Fitting a minibinder to a Rhizobium histidine kinase

A tyrosine, the only aromatic residue in the site, sat partway along a helical stretch of our target, a histidine kinase from Rhizobium. The sequence may represent just one domain of that protein.

Here is the target: MGMMKADIDIANISEERGKQLAALARLVTYAREVAEELGVDDARDKLDIALSTLVHELNVTMLSVRRL

And here is the starting minibinder, 88 residues long: SIVRAILRHLSGIYEDLKEAGGNVSPSLLRIYKKAMTIILENAKTVMPDDEEIQSAADSLLETIKTSDDSDEIKDSLEEFLKVIKKRV

The predicted pose of the binder on its target:
Amino acid sequence: MGMMKADIDIANISEERGKQLAALARLVTYAREVAEELGVDDARDKLDIALSTLVHELNVTMLSVRRL
Amino acid sequence: SIVRAILRHLSGIYEDLKEAGGNVSPSLLRIYKKAMTIILENAKTVMPDDEEIQSAADSLLETIKTSDDSDEIKDSLEEFLKVIKKRV
């Protein structure tokens, strides 16, 4: 067996976290689009920063899965 | 437009639920429920006099509140999407 049970559990937890972050990123993307349509540029810009943070967290989560 | 944003992002959630095939953890489903609720309440706000939209949104919101079955929620979401597509 190339993987221990603990490694399989870590991969499953990381994959679940990735799905949760992606779902949250979808909500933030929606909010950003609405802010843009309403012309609330400061809100749009802050939501862009939040989205960039979520993308970073997704990349970190996916890198952890790949190393297993 | 806001109506197109509503359609785009609810369609994305629909495709996510469809791809999951019923395999959605309670924690993930809660995130989807919150996202759908926010988007649906906005739909009701921007189309306040549209009886068909109001009724379809209320039906889906009720399903979200009373069901933990992601496939049941997916099917109700599909019905809402059929209605809102007529508005874009």
């Amino acid at each position: 067996m190339g993987m221990m049970k603990a490694d399989i559990d870590i991969a499953n937890i990381s994959e679940e976290r990735g799905k949760q972050l992606a779902a949250l990123a979808r909500l933030v993307t929606y909010a950003r689009e609405v802010a843009e349509e309403l012309g609330v540029d400061d809100a749009r810009d802050k939501l862009d920063i939040a989205l960039s943070t979520l993308v970073h967290e997704l990349n970190v989560t996916m890198l952890s899965v790949r190393r297993l | 437009s806001i109506v197109r944003a509503i359609l785009r992002h609810l369609s994305g959630i629909y495709e996510d639920l469809k791809e999951a095939g019923g395999n959605v953890s309670p924690s993930l489903l809660r995130i989807y429920k919150k996202a759908m609720t926010i988007i649906l309440e906005n739909a009701k706000t921007v189309m306040p006099d549209d009886e068909e939209i109001q009724s379809a949104a209320d039906s889906l919101l009720e399903t979200i509140k009373t069901s933990d079955d992601s496939d049941e929620i997916k099917d109700s979401l599909e019905e809402f999407l059929k209605v809102i597509k007529k508005r874009v």

Every structure and outcome that follows was computed, and none was measured at the bench.

That tyrosine was the target's Tyr30. At the start, the binder's Ala5, Ile6, His9 and Ile39 lay against it, and Asn42 hydrogen-bonded to it. The binder's first helix also made salt bridges, from Arg8 to target Glu33 and from Asp16 to target Arg26, while its second helix ran over target Lys19, Gln20, Ala23 and Leu27. In each round, a script made substitutions in the best binder so far, which I'll call the reference.

The bottom line on round one, Ser1 to Asn with Arg8 to Asn, was poorer predicted binding. The backbone of Ser1 had hydrogen-bonded to target Glu37, and Arg8 had paired with target Glu33. The variant could not be placed reliably, so its contacts are unknown. A neutral asparagine cannot form a salt bridge, which may have been part of the cost.

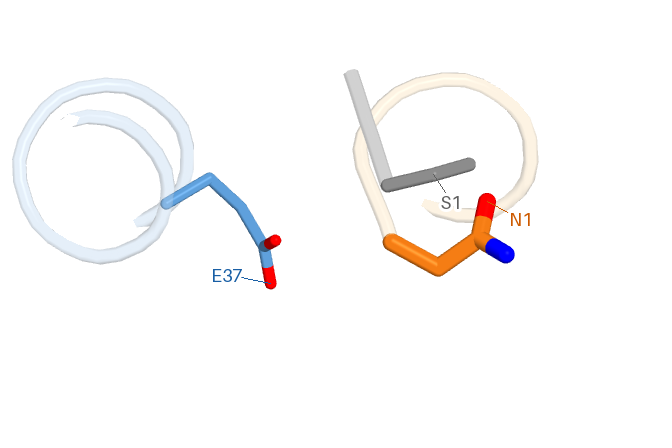
Ser1 to Asn beside target Glu37, with the old side chain in gray, the new one in orange and the target residue in blue. These views use one predicted model apiece and draw its polar contacts as dashes; the discussion ignores those that don't recur across predictions.

Round two looked at Tyr32 to Met, Ala35 to Val and Ile39 to Tyr, and the predicted call was sharply reduced binding. These second-helix positions had rested on target Ala23, Leu27 and Tyr30, respectively. No trustworthy arrangement emerged afterward. Extra bulk at 35 and 39 might have held the helices apart, but the three changes cannot be separated.

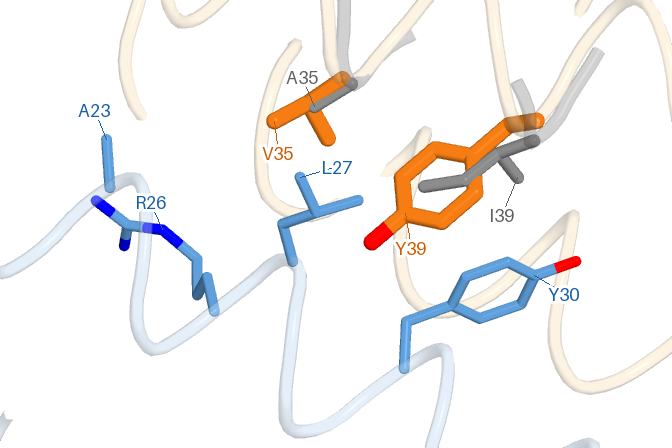
Ile39 to Tyr and Ala35 to Val, with target Ala23, Arg26, Leu27 and Tyr30.

In round three, modelling Ala5 to Leu with Ala35 to Gly suggested better binding to the target. Where Ala5 had touched target Tyr30, the longer leucine lay against target Glu33 and Val34. Gly35 kept only a trace of alanine's contact with target Leu27, and binder Ser1 lost its hydrogen bond to target Glu37. Leucine's larger nonpolar surface is a plausible source of the gain, though it was not tested alone. Both substitutions entered the reference.

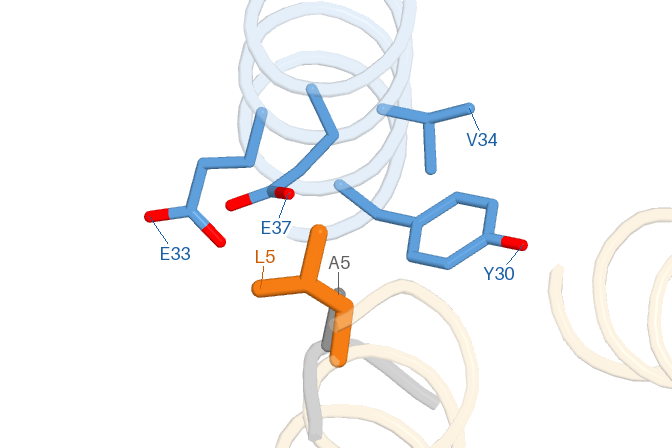
Ala5 to Leu, with target Tyr30, Glu33, Val34 and Glu37.

What Ser1 to Tyr, Ile13 to Val and Leu28 to Phe produced in round four was much weaker predicted binding. Ser1 had only grazed target Glu37, but Ile13 had leaned on target Arg26, and Leu28 on target Lys19 and Gln20. Long polar side chains like those have carbon stems that a nonpolar partner can cover. Shortening one partner and enlarging another may have spoiled that fit, although the new complex was too uncertain to tell.

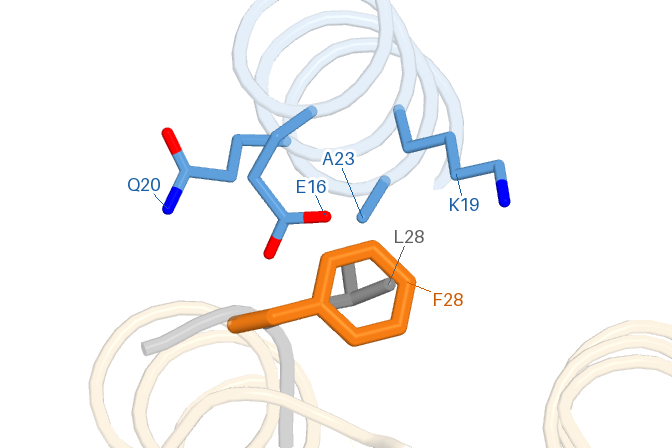
Leu28 to Phe, with target Glu16, Lys19, Gln20 and Ala23.

For round five, His9 to Tyr, Gly35 to Arg and Ile38 to Arg, the bottom line was far poorer predicted binding. His9 had sat against target Thr29 and Tyr30 while hydrogen-bonding to target Glu33, and the other two positions had faced target Leu27. With no dependable structure, I can only infer that two charges suited that leucine badly, or that tyrosine could not reproduce histidine's geometry.

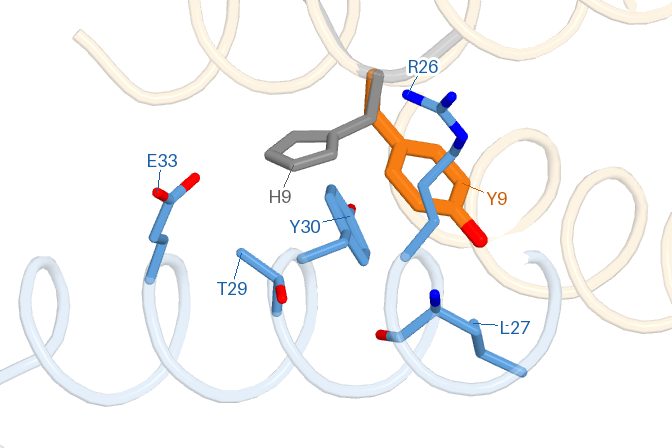
His9 to Tyr, laid onto the earlier design's pose, with target Arg26, Leu27, Thr29, Tyr30 and Glu33.

Round six tried Leu28 to Tyr with Tyr32 to Phe, and the prediction was greatly reduced binding. Leu28 had covered target Lys19 and Gln20, and Tyr32 had covered target Ala23. Where their replacements sat was unresolved. This was the second setback involving a ring at binder position 28, hinting at limited room, although losing the hydroxyl at 32 could also have mattered.

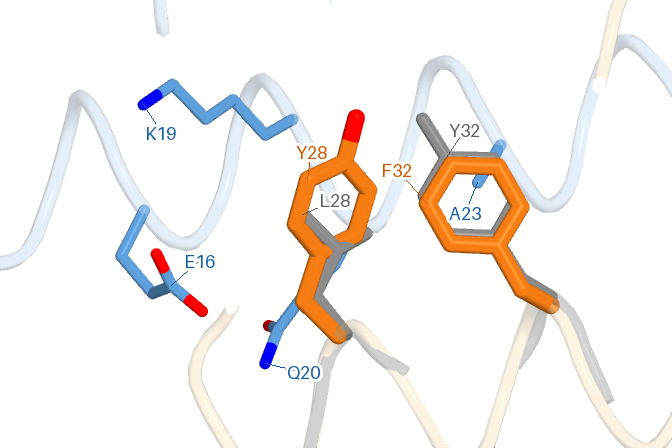
Leu28 to Tyr and Tyr32 to Phe, with target Glu16, Lys19, Gln20 and Ala23.

Modelling round seven's Ile2 to Met, Val3 to Pro and Ser27 to Gly suggested better binding. Ile2 had contacted target Leu38, whereas the flexible, unbranched methionine spread across target Val34, Glu37 and Leu38. Meanwhile, binder Leu5 let go of target Val34. Position 3 had no lasting contact before or after, and position 27 merely brushed target Gln20 in both forms. Methionine is therefore the likeliest contributor, though effects of proline and glycine on the backbone cannot be excluded. All three were carried forward.

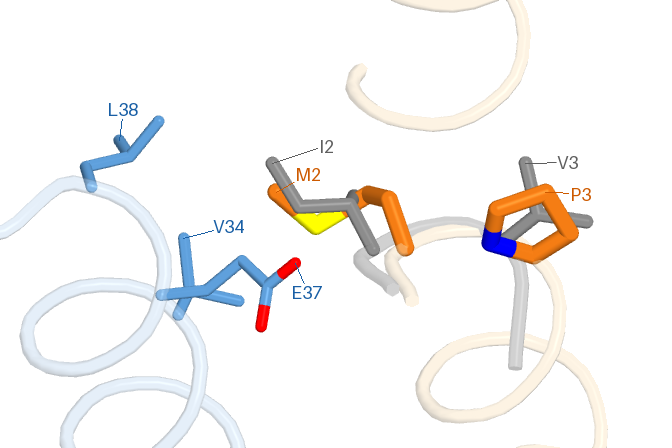
Ile2 to Met and Val3 to Pro, with target Val34, Glu37 and Leu38.

What round eight's Met2 to Tyr and His9 to Arg produced was far weaker computed binding. They replaced both the methionine spanning target Val34, Glu37 and Leu38 and the histidine bonded to target Glu33, and no credible binding mode remained. Arginine looks like a natural partner for glutamate, but it may have fitted less well than a compact ring beside target Thr29 and Tyr30.

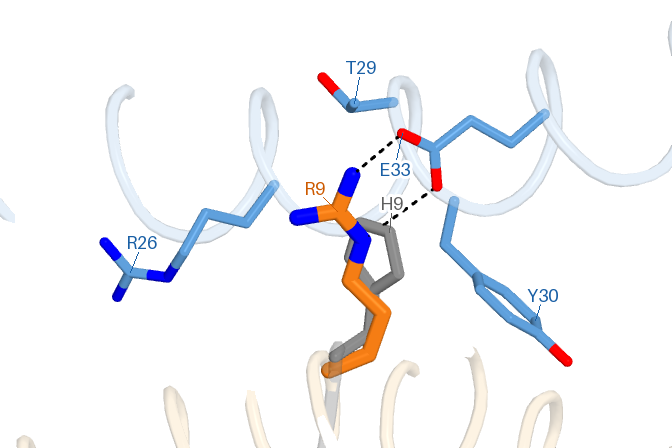
His9 to Arg, with target Arg26, Thr29, Tyr30 and Glu33.

The bottom line on Gly12 to Gln with Ile39 to Leu, in round nine, was much poorer predicted binding. Gln12 skimmed target Arg26 as glycine had, and Leu39 met target Tyr30 as isoleucine had. The losses appeared elsewhere, as binder Met2 came off target Leu38 and binder Ile13 came off target Arg26. Perhaps the first helix shifted, but the contacts at the substituted positions did not explain the drop.

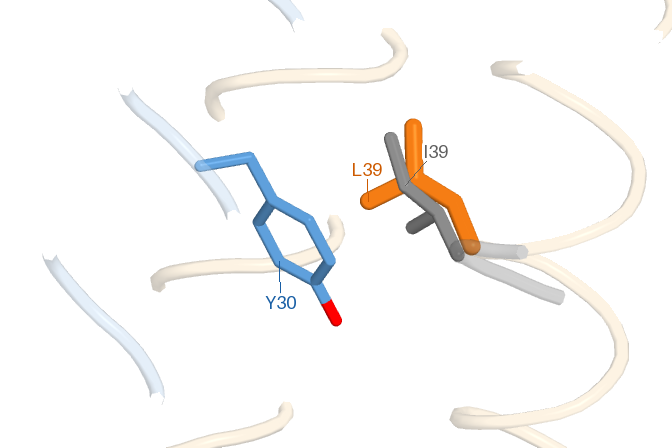
Ile39 to Leu beside target Tyr30.

Round ten looked at Lys34 to Leu with Ile39 to Met, and the predicted call was enhanced binding. Lys34 had made no consistent contact, but leucine there reached target Leu27, giving it another nonpolar neighbor. Met39 stayed against target Tyr30. On the first helix, Ile6 regained its starting contact with that tyrosine, and the backbone of Gly12 formed a hydrogen bond to target Arg26. Either substitution might have helped the helices settle, and both joined the reference.

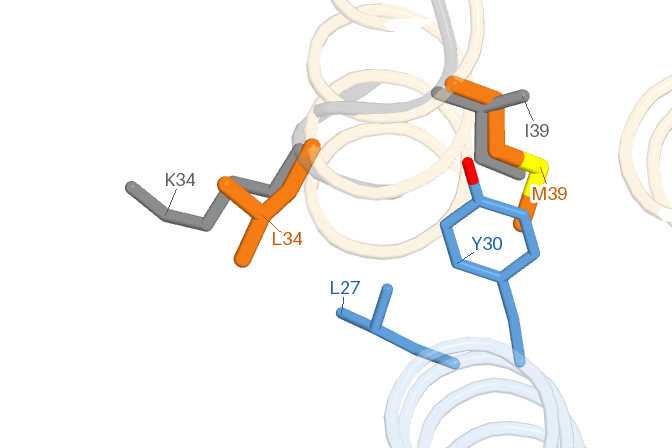
Ile39 to Met and Lys34 to Leu, with target Leu27 and Tyr30.

In round eleven, modelling His9 to Asn with Asp16 to Gln suggested far poorer binding. Asn9 looked well connected, hydrogen-bonding to target Arg26 and Glu33 and lying against target Arg26 and Tyr30, and binder Leu5 picked up target Glu37. But Gln16 gave up the salt bridge for glancing contact with target Ala22, Ala23 and Arg26. Binder Gly12 lost its hydrogen bond, and binder Ile38 left target Leu27. The new neutral contacts may have been too little to replace a charge pair and that packing.

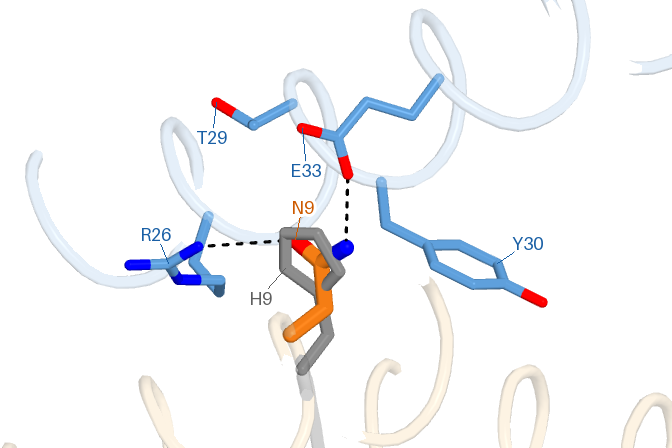
His9 to Asn, with target Arg26, Thr29, Tyr30 and Glu33.

What Arg8 to Tyr and Met39 to Glu yielded in round twelve was much weaker predicted binding. Arg8 had supplied the positive partner for target Glu33, and Met39 a nonpolar surface for target Tyr30. The variant's position was uncertain, but losing a salt bridge and bringing a carboxylate against an aromatic ring could each have been costly.

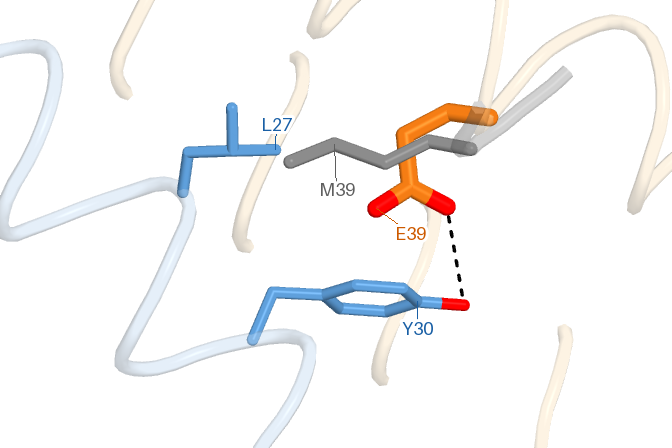
Met39 to Glu, with target Leu27 and Tyr30.

Round thirteen combined Leu5 to Phe, Tyr32 to Val and Ile38 to Phe, and the bottom line was poorer predicted binding. Phe5 added target Tyr30 and Glu37 to leucine's contact with Glu33, Phe38 stayed on target Leu27, and binder His9 gained target Arg26. However, the shorter Val32 no longer reached target Ala23, and the hydrogen bond from binder Gly12 disappeared. Those losses may have outweighed the added packing.

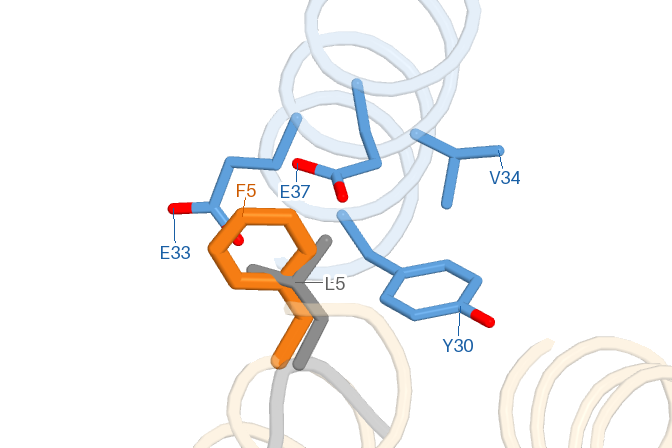
Leu5 to Phe, with target Tyr30, Glu33, Val34 and Glu37.

Round fourteen tried Arg8 to Glu with His9 to Arg, and the prediction was heavily reduced binding. Both original residues had engaged target Glu33, and neither replacement could be located with confidence. Glutamate at 8 would be expected to repel its former partner, and an arginine one position along evidently did not rescue the design.

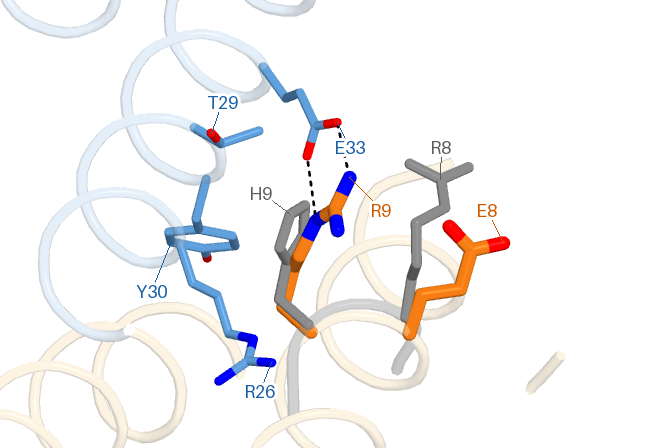
His9 to Arg and Arg8 to Glu, with target Arg26, Thr29, Tyr30 and Glu33.

Modelling Met2 to Lys, Leu5 to Tyr and Ile31 to Leu in round fifteen suggested much poorer binding. Met2 had lain across target Val34, Glu37 and Leu38, Leu5 against target Glu33, and Ile31 against target Gln20 and Ala23. Lysine's charge may have suited the valine and leucine badly, but without a reliable complex no single substitution can be blamed.

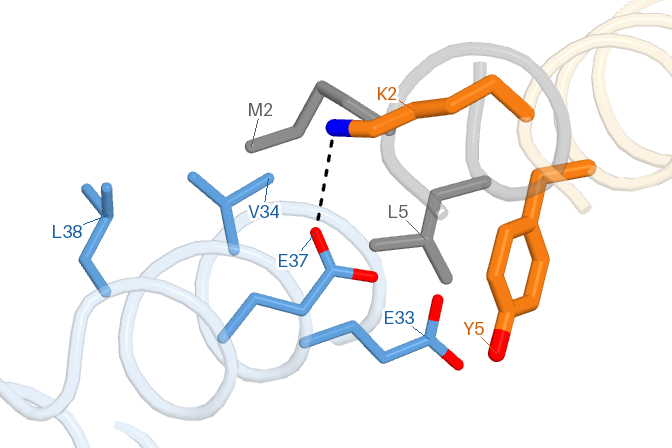
Leu5 to Tyr and Met2 to Lys, with target Glu33, Val34, Glu37 and Leu38.

What Ser25 to Glu and Tyr32 to Gln produced in round sixteen was far weaker predicted binding. Ser25, in the loop before the second helix, had hydrogen-bonded to target Glu16. Its replacement still touched that residue but brought two negative charges close together, probably causing repulsion. Gln32 lost tyrosine's hold on target Ala23, and binder Gly12 again lost its bond to target Arg26.

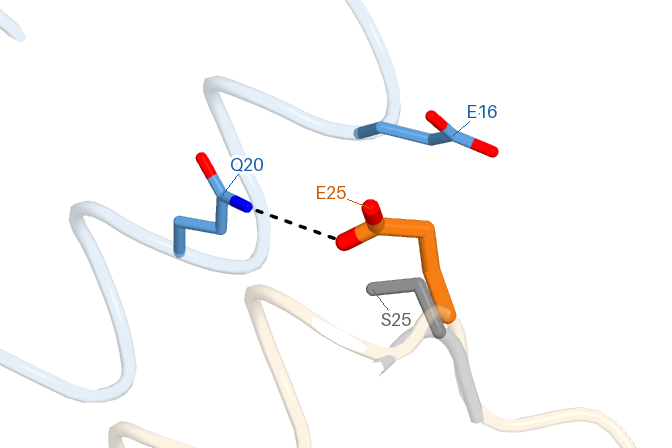
Ser25 to Glu, with target Glu16 and Gln20.

The best design overall was thus the reference from round ten, with a confidently modelled interface and far better predicted binding than the start. It carried Ile2 to Met, Val3 to Pro, Ala5 to Leu, Ser27 to Gly, Lys34 to Leu, Ala35 to Gly and Ile39 to Met.

Here is its sequence: SMPRLILRHLSGIYEDLKEAGGNVSPGLLRIYKLGMTIMLENAKTVMPDDEEIQSAADSLLETIKTSDDSDEIKDSLEEFLKVIKKRV

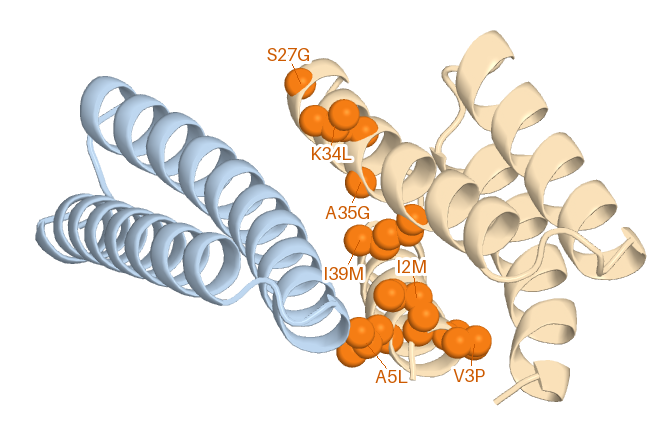
The whole final complex, with the target in pale blue, the binder in pale orange and the side chains that differ from the start as orange spheres.

So what did this target want? Since substitutions always came in groups, each preference is an inference. The predictions favored nonpolar coverage: methionine at binder position 2 across target Val34, Glu37 and Leu38, leucine at 5 against target Glu33, and binder Leu34 and Ile38 on target Leu27, with a small residue at 35. Around target Tyr30 they favored the binder's Ile6, His9 and Met39, plus a hydrogen bond from Asn42. The binder's Leu28, Ile31 and Tyr32 covered the stretch from target Lys19 to Ala23.

They also favored keeping matched polar partners: binder Arg8 and His9 for target Glu33, binder Asp16 and the Gly12 backbone for target Arg26, with binder Ile13 alongside, and binder Ser25 for target Glu16. They went against designs that removed either salt bridge, replaced His9 or Tyr32, put a ring at 28, placed charges at 2, 35, 38 or 39, or set an acid opposite the target's Glu16 or Glu33.